# Fitting a nanobody to the helices and loops of an antitermination protein

How do you grip a surface that is part grease and part hydrogen-bonding partner? On this antitermination protein from Gammaproteobacteria, our site mixes helices bearing tyrosines and aliphatic side chains with loops that expose polar groups. A binder has to cover the former without stranding the latter.

Target sequence: MRDFDIHDLVSKWGAWAVADNSNIDWPNIAAGFKGVLPYSGSKYPQCNDDEGILIDKCVAKLKQYCYEEYEIIVLHFIYRISLRNIAKYKKCSDGTIRKKVQTGLGFINGIVSILR

Starting nanobody: QVQLVESGGGLVQAGGSLRLSCAVSGRGQRLMALGWFRQAPGKEREFVAGILVLPDFKYVADSAKGRFTISRDNAKNSVYLQMDSLKPEDTALYYCAARRVGYGLDEPWKEGYAYWGQGTQVTVSS

Co-folded model of the target and the binder:
């Protein structure tokens, strides 16, 4: 992708993480999800392996430093739960969840921007 | 094939406690949701509590919130339901259930379960 959009890239990472696209031995978040869905059954566009590896490392750092934001990123981008439903189940406002998503994406974007 | 075996059910007085256990076995399945359901005679099976393995998200149904706790032990491939302050209306056959990752679920902690145990009876006397 020539133009950078961290929301789109993380969304593509989420689809990549659950797909069984390759025999890559990935370390962090994606290792927990690989091989649990039929190959090529994804409804959502995927990123390539280089992008997937990069975002996966960033999400692993997010997990380490900002656990609640990591949780919401996984719920939204891996499981595809709407932000409204996440807010409902965590018993907080939609605005609170949107802010936490923005914080998580900003964290990831900051790392990605340094490494580009 | 995934196998789920429940244990720990029994007869208990109202206000008492029970701990249900579910041993998960079988070949190479990566399970991403583990949960407990129950069914009283003449009623539909209802969700009690569930865990998404990643990001270790736990959800307990409103009828059991504050009284029941779900947990798991990765080393023993087991999931547990600690039931405290039991009431006669908790009387039911309790099922352990499991699922792989599913797309498009609004409530992945309680939807799409594909593997089910045989159930363990919990009876709460007044």

Nothing here is measured: structures and binding effects alike are computed. Residues are numbered sequentially along each chain, without an antibody numbering scheme. Each round changes the parent, meaning the best nanobody so far.

## Contacts across the three CDRs

Round 1 combines R30E and F57S, and the variant is a weaker predicted binder. In the parent, CDR1's R30 hydrogen-bonds to the backbone of target A31 and K34, while CDR2's F57 rests on target L75. Glutamate cannot donate those bonds and serine covers little, so either could matter. No reliable pose emerges to tell us.

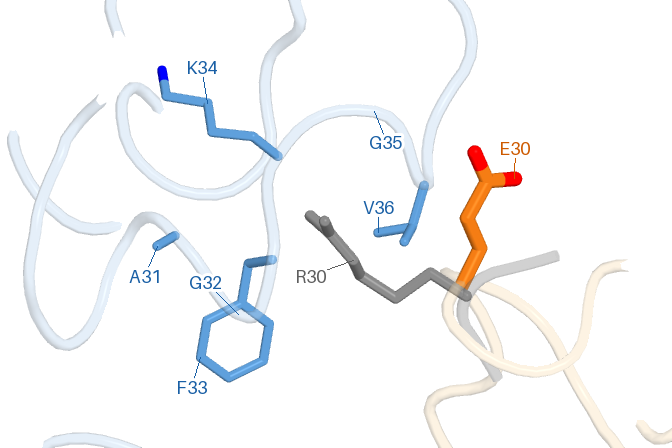
R30E near target A31, K34 and V36, overlaid on the parent's pose, with the old side chain gray, the new one orange and the target blue. Here and below, any dashes link polar atoms that lie close in one sampled model; the discussion ignores those that don't recur across predictions.

In round 2, the model says R30Y, P55H and W109V weaken the interface. The parent's P55, in CDR2, nestles against a helical patch of target Y70, E71, V74 and L75, and CDR3's W109 covers target I81 and Y89. Histidine may crowd the first spot and valine underfill the second, but the variant's placement is uncertain.

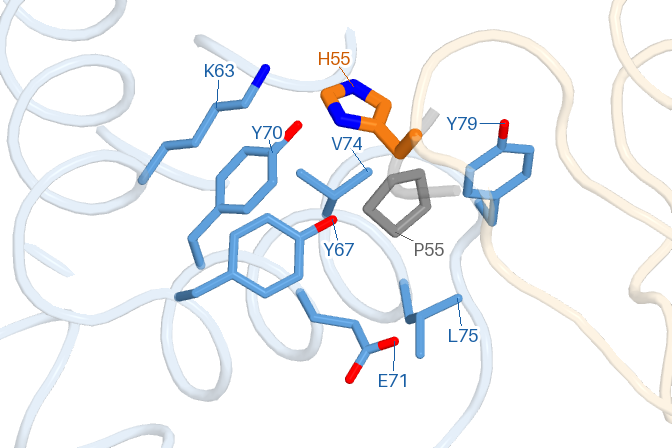
P55H beside target Y70, E71, V74 and L75, overlaid on the parent's pose.

Round 3 brings R100K, D106N and P108A, all in CDR3, which push predicted binding downward. The parent's R100 and D106 only graze the target, whereas P108 leans on target Y79 and I81. Losing proline's contact and rigidity is a plausible cause, though there is no dependable pose to check.

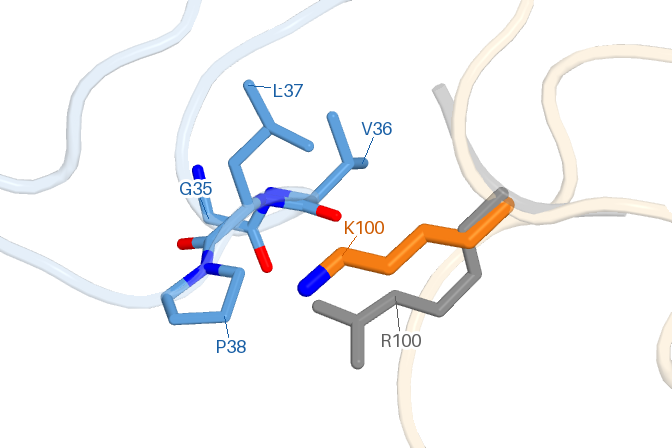
R100K near target V36 and L37, overlaid on the parent's pose.

Carrying round 4's P55R and Y103F, the binder is expected to attach less firmly. Arginine puts a long, charged chain at the largely nonpolar helical patch. Phenylalanine removes the hydroxyl from a CDR3 ring that lies against target V18, S42 and Y44. The modelled pose is too uncertain to separate their effects.

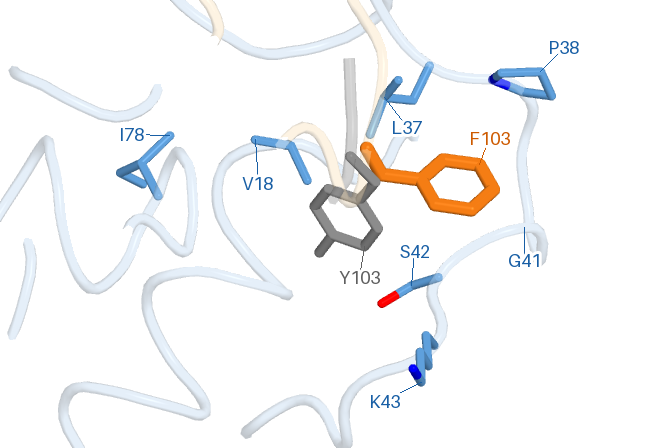
Y103F near target V18 and S42, overlaid on the parent's pose.

Round 5's L105V and E107V, placed in the parent, shift predicted binding unfavorably. Within CDR3, L105 only brushes target Y79 and I81, but E107 both touches and hydrogen-bonds to target Y89. Valine cannot supply that bond, a possible explanation in the absence of a trustworthy pose.

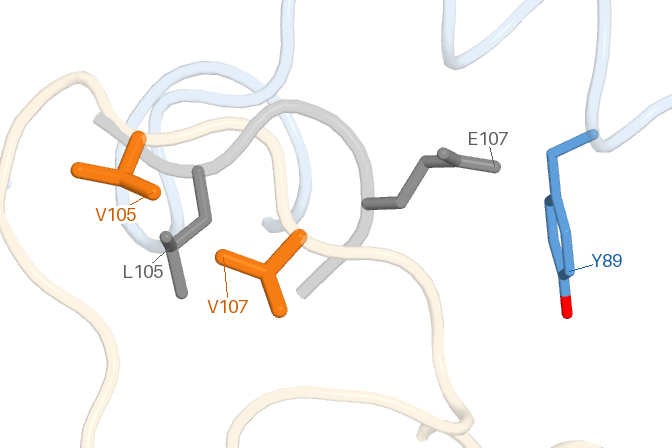
L105V and E107V, shown with target Y89.

## The helical patch and the target's loops

For round 6, our model suggests that P55V and G104V greatly enhance recognition, and the variant becomes the parent. V55 keeps proline's packing on the helical patch, though not its backbone bond to target Y67. V104, in CDR3, just reaches target Y44 and R80, where glycine had no steady contact.

Meanwhile, binder L54 gains a backbone hydrogen bond to target Y70 and trades contact with target G32 for V74 and Y79. Replacing proline may let CDR2 settle more snugly, but neither change is tested alone.

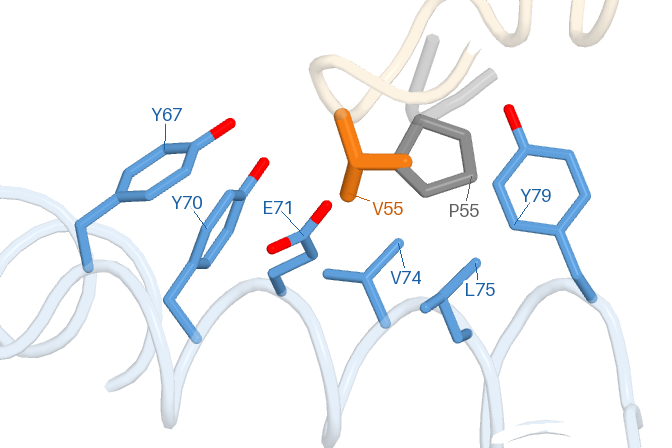
P55V among target Y67, Y70, E71, V74 and L75.

Round 7, with L52V and Y103R, yields a much weaker predicted binder. Position 52, in CDR2, still touches target Y79. Y103 has no steady contact in this parent, and arginine only skims target Y39. Binder P108 loses its contact with target Y79, but these small differences hardly explain so large a drop.

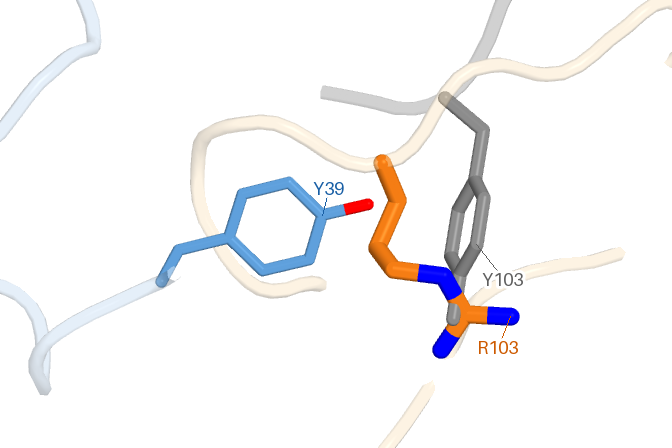
Y103R near target Y39, with the parent overlaid on the new pose.

In round 8, the model says L52V, V101I and D106H sharply weaken the interface. In the parent's CDR3, V101 grazes target Y39 and D106 hydrogen-bonds to target N85, a bond histidine may not preserve. No convincing pose forms. L52V has now featured in two large declines, which is suspicious without being proof.

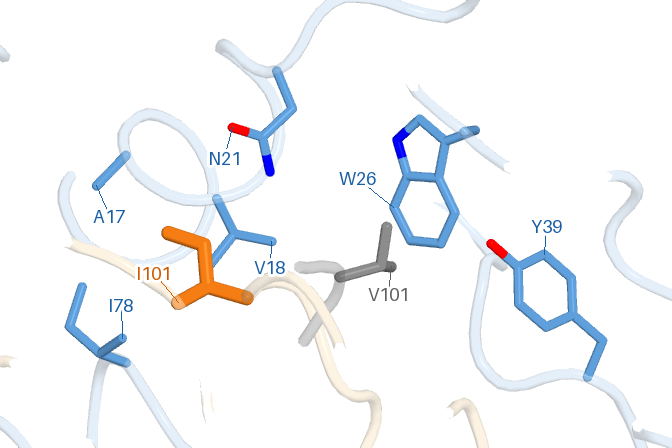
V101I near target V18, W26 and Y39, overlaid on the parent's pose.

Round 9's V53L, V101P and W109F push predicted binding upward, and all three pass into the new parent. The pose shifts: P101 settles on target L37, and F109 keeps an aromatic ring on target Y89. In CDR2, L53 gives up valine's backbone bond to target Y79 and hardly touches that residue.

Elsewhere, binder F57 reaches target K90, V104 packs against target R80, and D106 hydrogen-bonds to target S82. These gains may outweigh the contacts that binder L54 and P108 lose with target V74 and Y79, respectively.

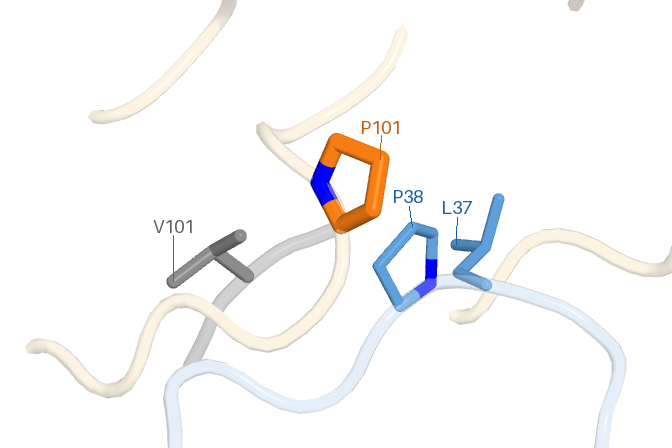
V101P beside target L37 and P38, with the previous parent overlaid on the new pose.

## Around the target's Y89

Carrying round 10's R30Y, Y59F and V104E, the binder is predicted to attach less firmly. Locally, things look good. Y30 packs on target A31, K34 and V36, where this parent's arginine makes only glancing contact. CDR2's F59 stays on target Y89, and E104 adds a hydrogen bond to target Y44. Yet binder D106 loses bonds to target S82 and N85, which may cost more than the additions earn.

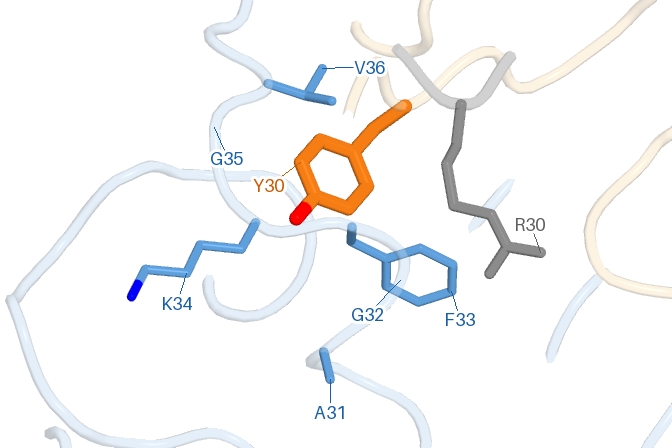
R30Y beside target A31, K34 and V36.

Round 11's L52F and F109A shift predicted binding very unfavorably. F52 spreads beyond target Y79 to L75, I81 and Y89, but A109 makes no steady contact. Nearby, binder E107 loses its bond to target Y89, and P108 comes off target I81. A larger ring in CDR2 apparently cannot replace the one removed from CDR3, and might itself crowd that loop.

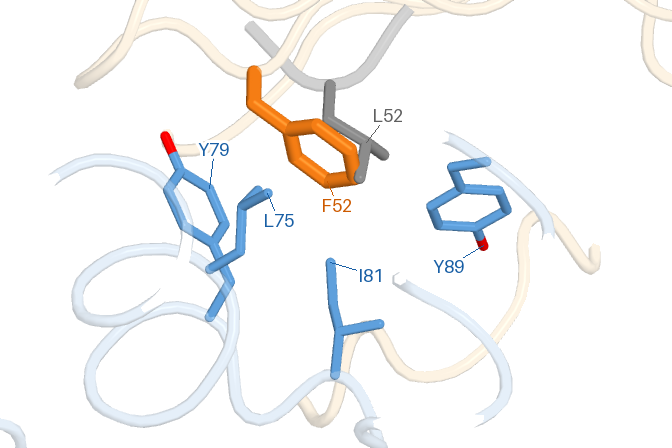
L52F among target L75, Y79, I81 and Y89.

For round 12, our model suggests that F57Y and F109L severely hinder recognition. F57 spans target L75, Y89 and K90, whereas Y57 keeps only Y89, perhaps because its hydroxyl fits poorly there. L109 touches target I81 and Y89, but the pose shifts and binder D106 again loses bonds to target S82 and N85.

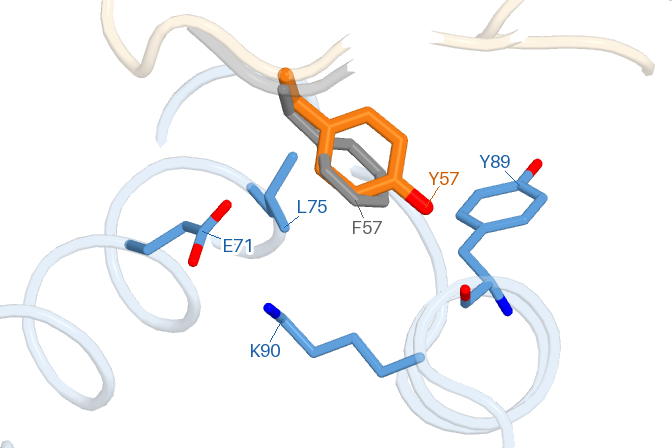
F57Y with target E71, L75, Y89 and K90.

## CDR1 and CDR2 near the target's Y79

Round 13 pairs Q29V with V55L, giving a weaker predicted binder. Position 29, in CDR1, remains peripheral. L55 covers the same helical patch but lacks the backbone bond to target Y67 that V55 makes in this parent. Binder P101 gains contact with target V18, while D106 lets go of target S82. The longer leucine may nudge the whole binder.

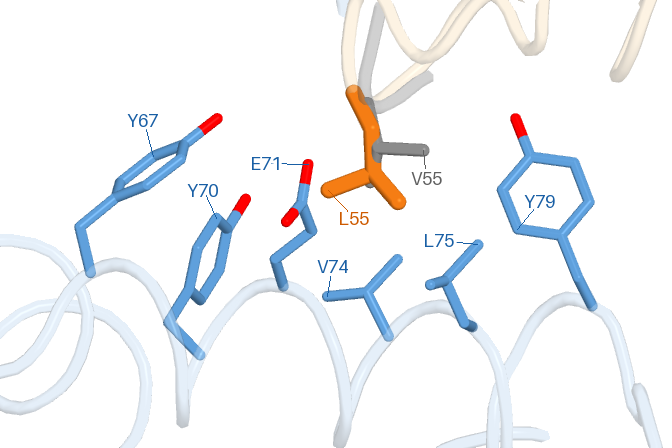
V55L against target Y67, Y70, E71, V74 and L75.

In round 14, the model says Q29S and M32L weaken the interface. Both lie in CDR1: S29 only brushes target G32, and L32 retains methionine's packing and backbone bond with target Y79. Binder R30 even gains a salt bridge to target D20. The contacts do not explain this result.

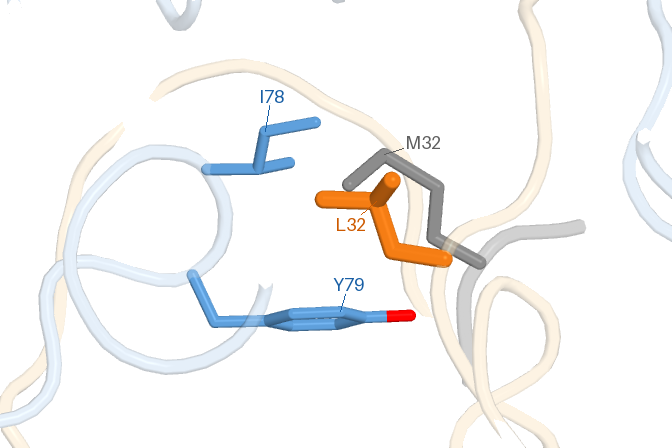
M32L beside target I78 and Y79.

Round 15's L54A and Y59W leave predicted binding about where it was, so the parent stays. Despite a shifted pose, A54 keeps the backbone bonds to target Y70 and Y79, losing contact with target F33. W59 still lies on target Y89. Position 54 may work mainly through its backbone, although tryptophan could be masking a loss.

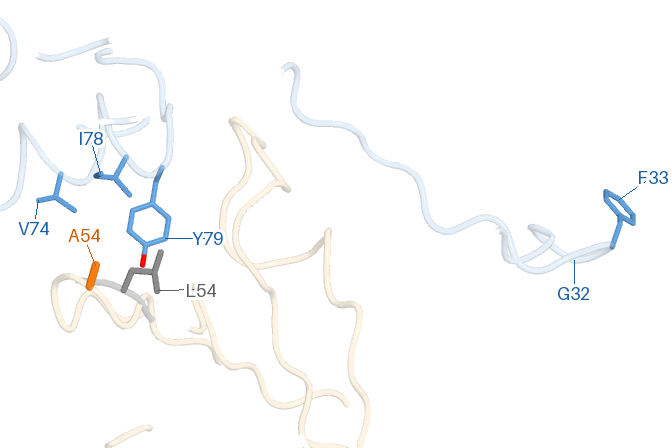
L54A with target F33, V74, I78 and Y79.

## What this surface asks for

The best design comes from round 9 and carries V53L, P55V, V101P, G104V and W109F. Its predicted binding is far better than the starting nanobody's, with moderate confidence in the modelled interface.

Final nanobody: QVQLVESGGGLVQAGGSLRLSCAVSGRGQRLMALGWFRQAPGKEREFVAGILLLVDFKYVADSAKGRFTISRDNAKNSVYLQMDSLKPEDTALYYCAARRPGYVLDEPFKEGYAYWGQGTQVTVSS

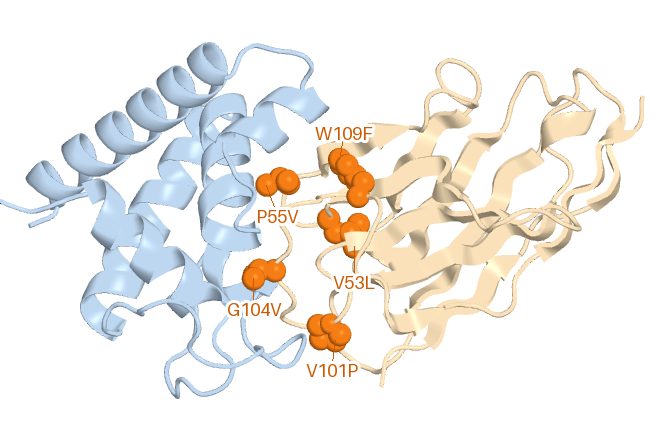
The final complex, with the target pale blue, the binder pale orange and side chains that differ from the start as orange spheres.

Because the changes come in groups, preferences at single positions remain inferences. The predictions favor a compact nonpolar side chain, valine, at binder position 55 against the helical patch. Around target Y79, they favor keeping binder M32 and L52, along with the backbone hydrogen bonds from positions 32 and 54.

Target Y89 appears to want aromatic company from binder positions 57, 59 and 109, with phenylalanine favored at 57 and 109, plus a hydrogen bond from E107. Along the target's loops, the favored design sets P101 on target L37, V104 on target R80 and P108 on target I81, while D106 bonds to target S82 and N85.

The predictions argue against larger side chains at 55, resizing 52 and removing the ring at 109. They also discourage adding contacts at the expense of D106's hydrogen bonds, whose loss repeatedly accompanies weaker predicted binding.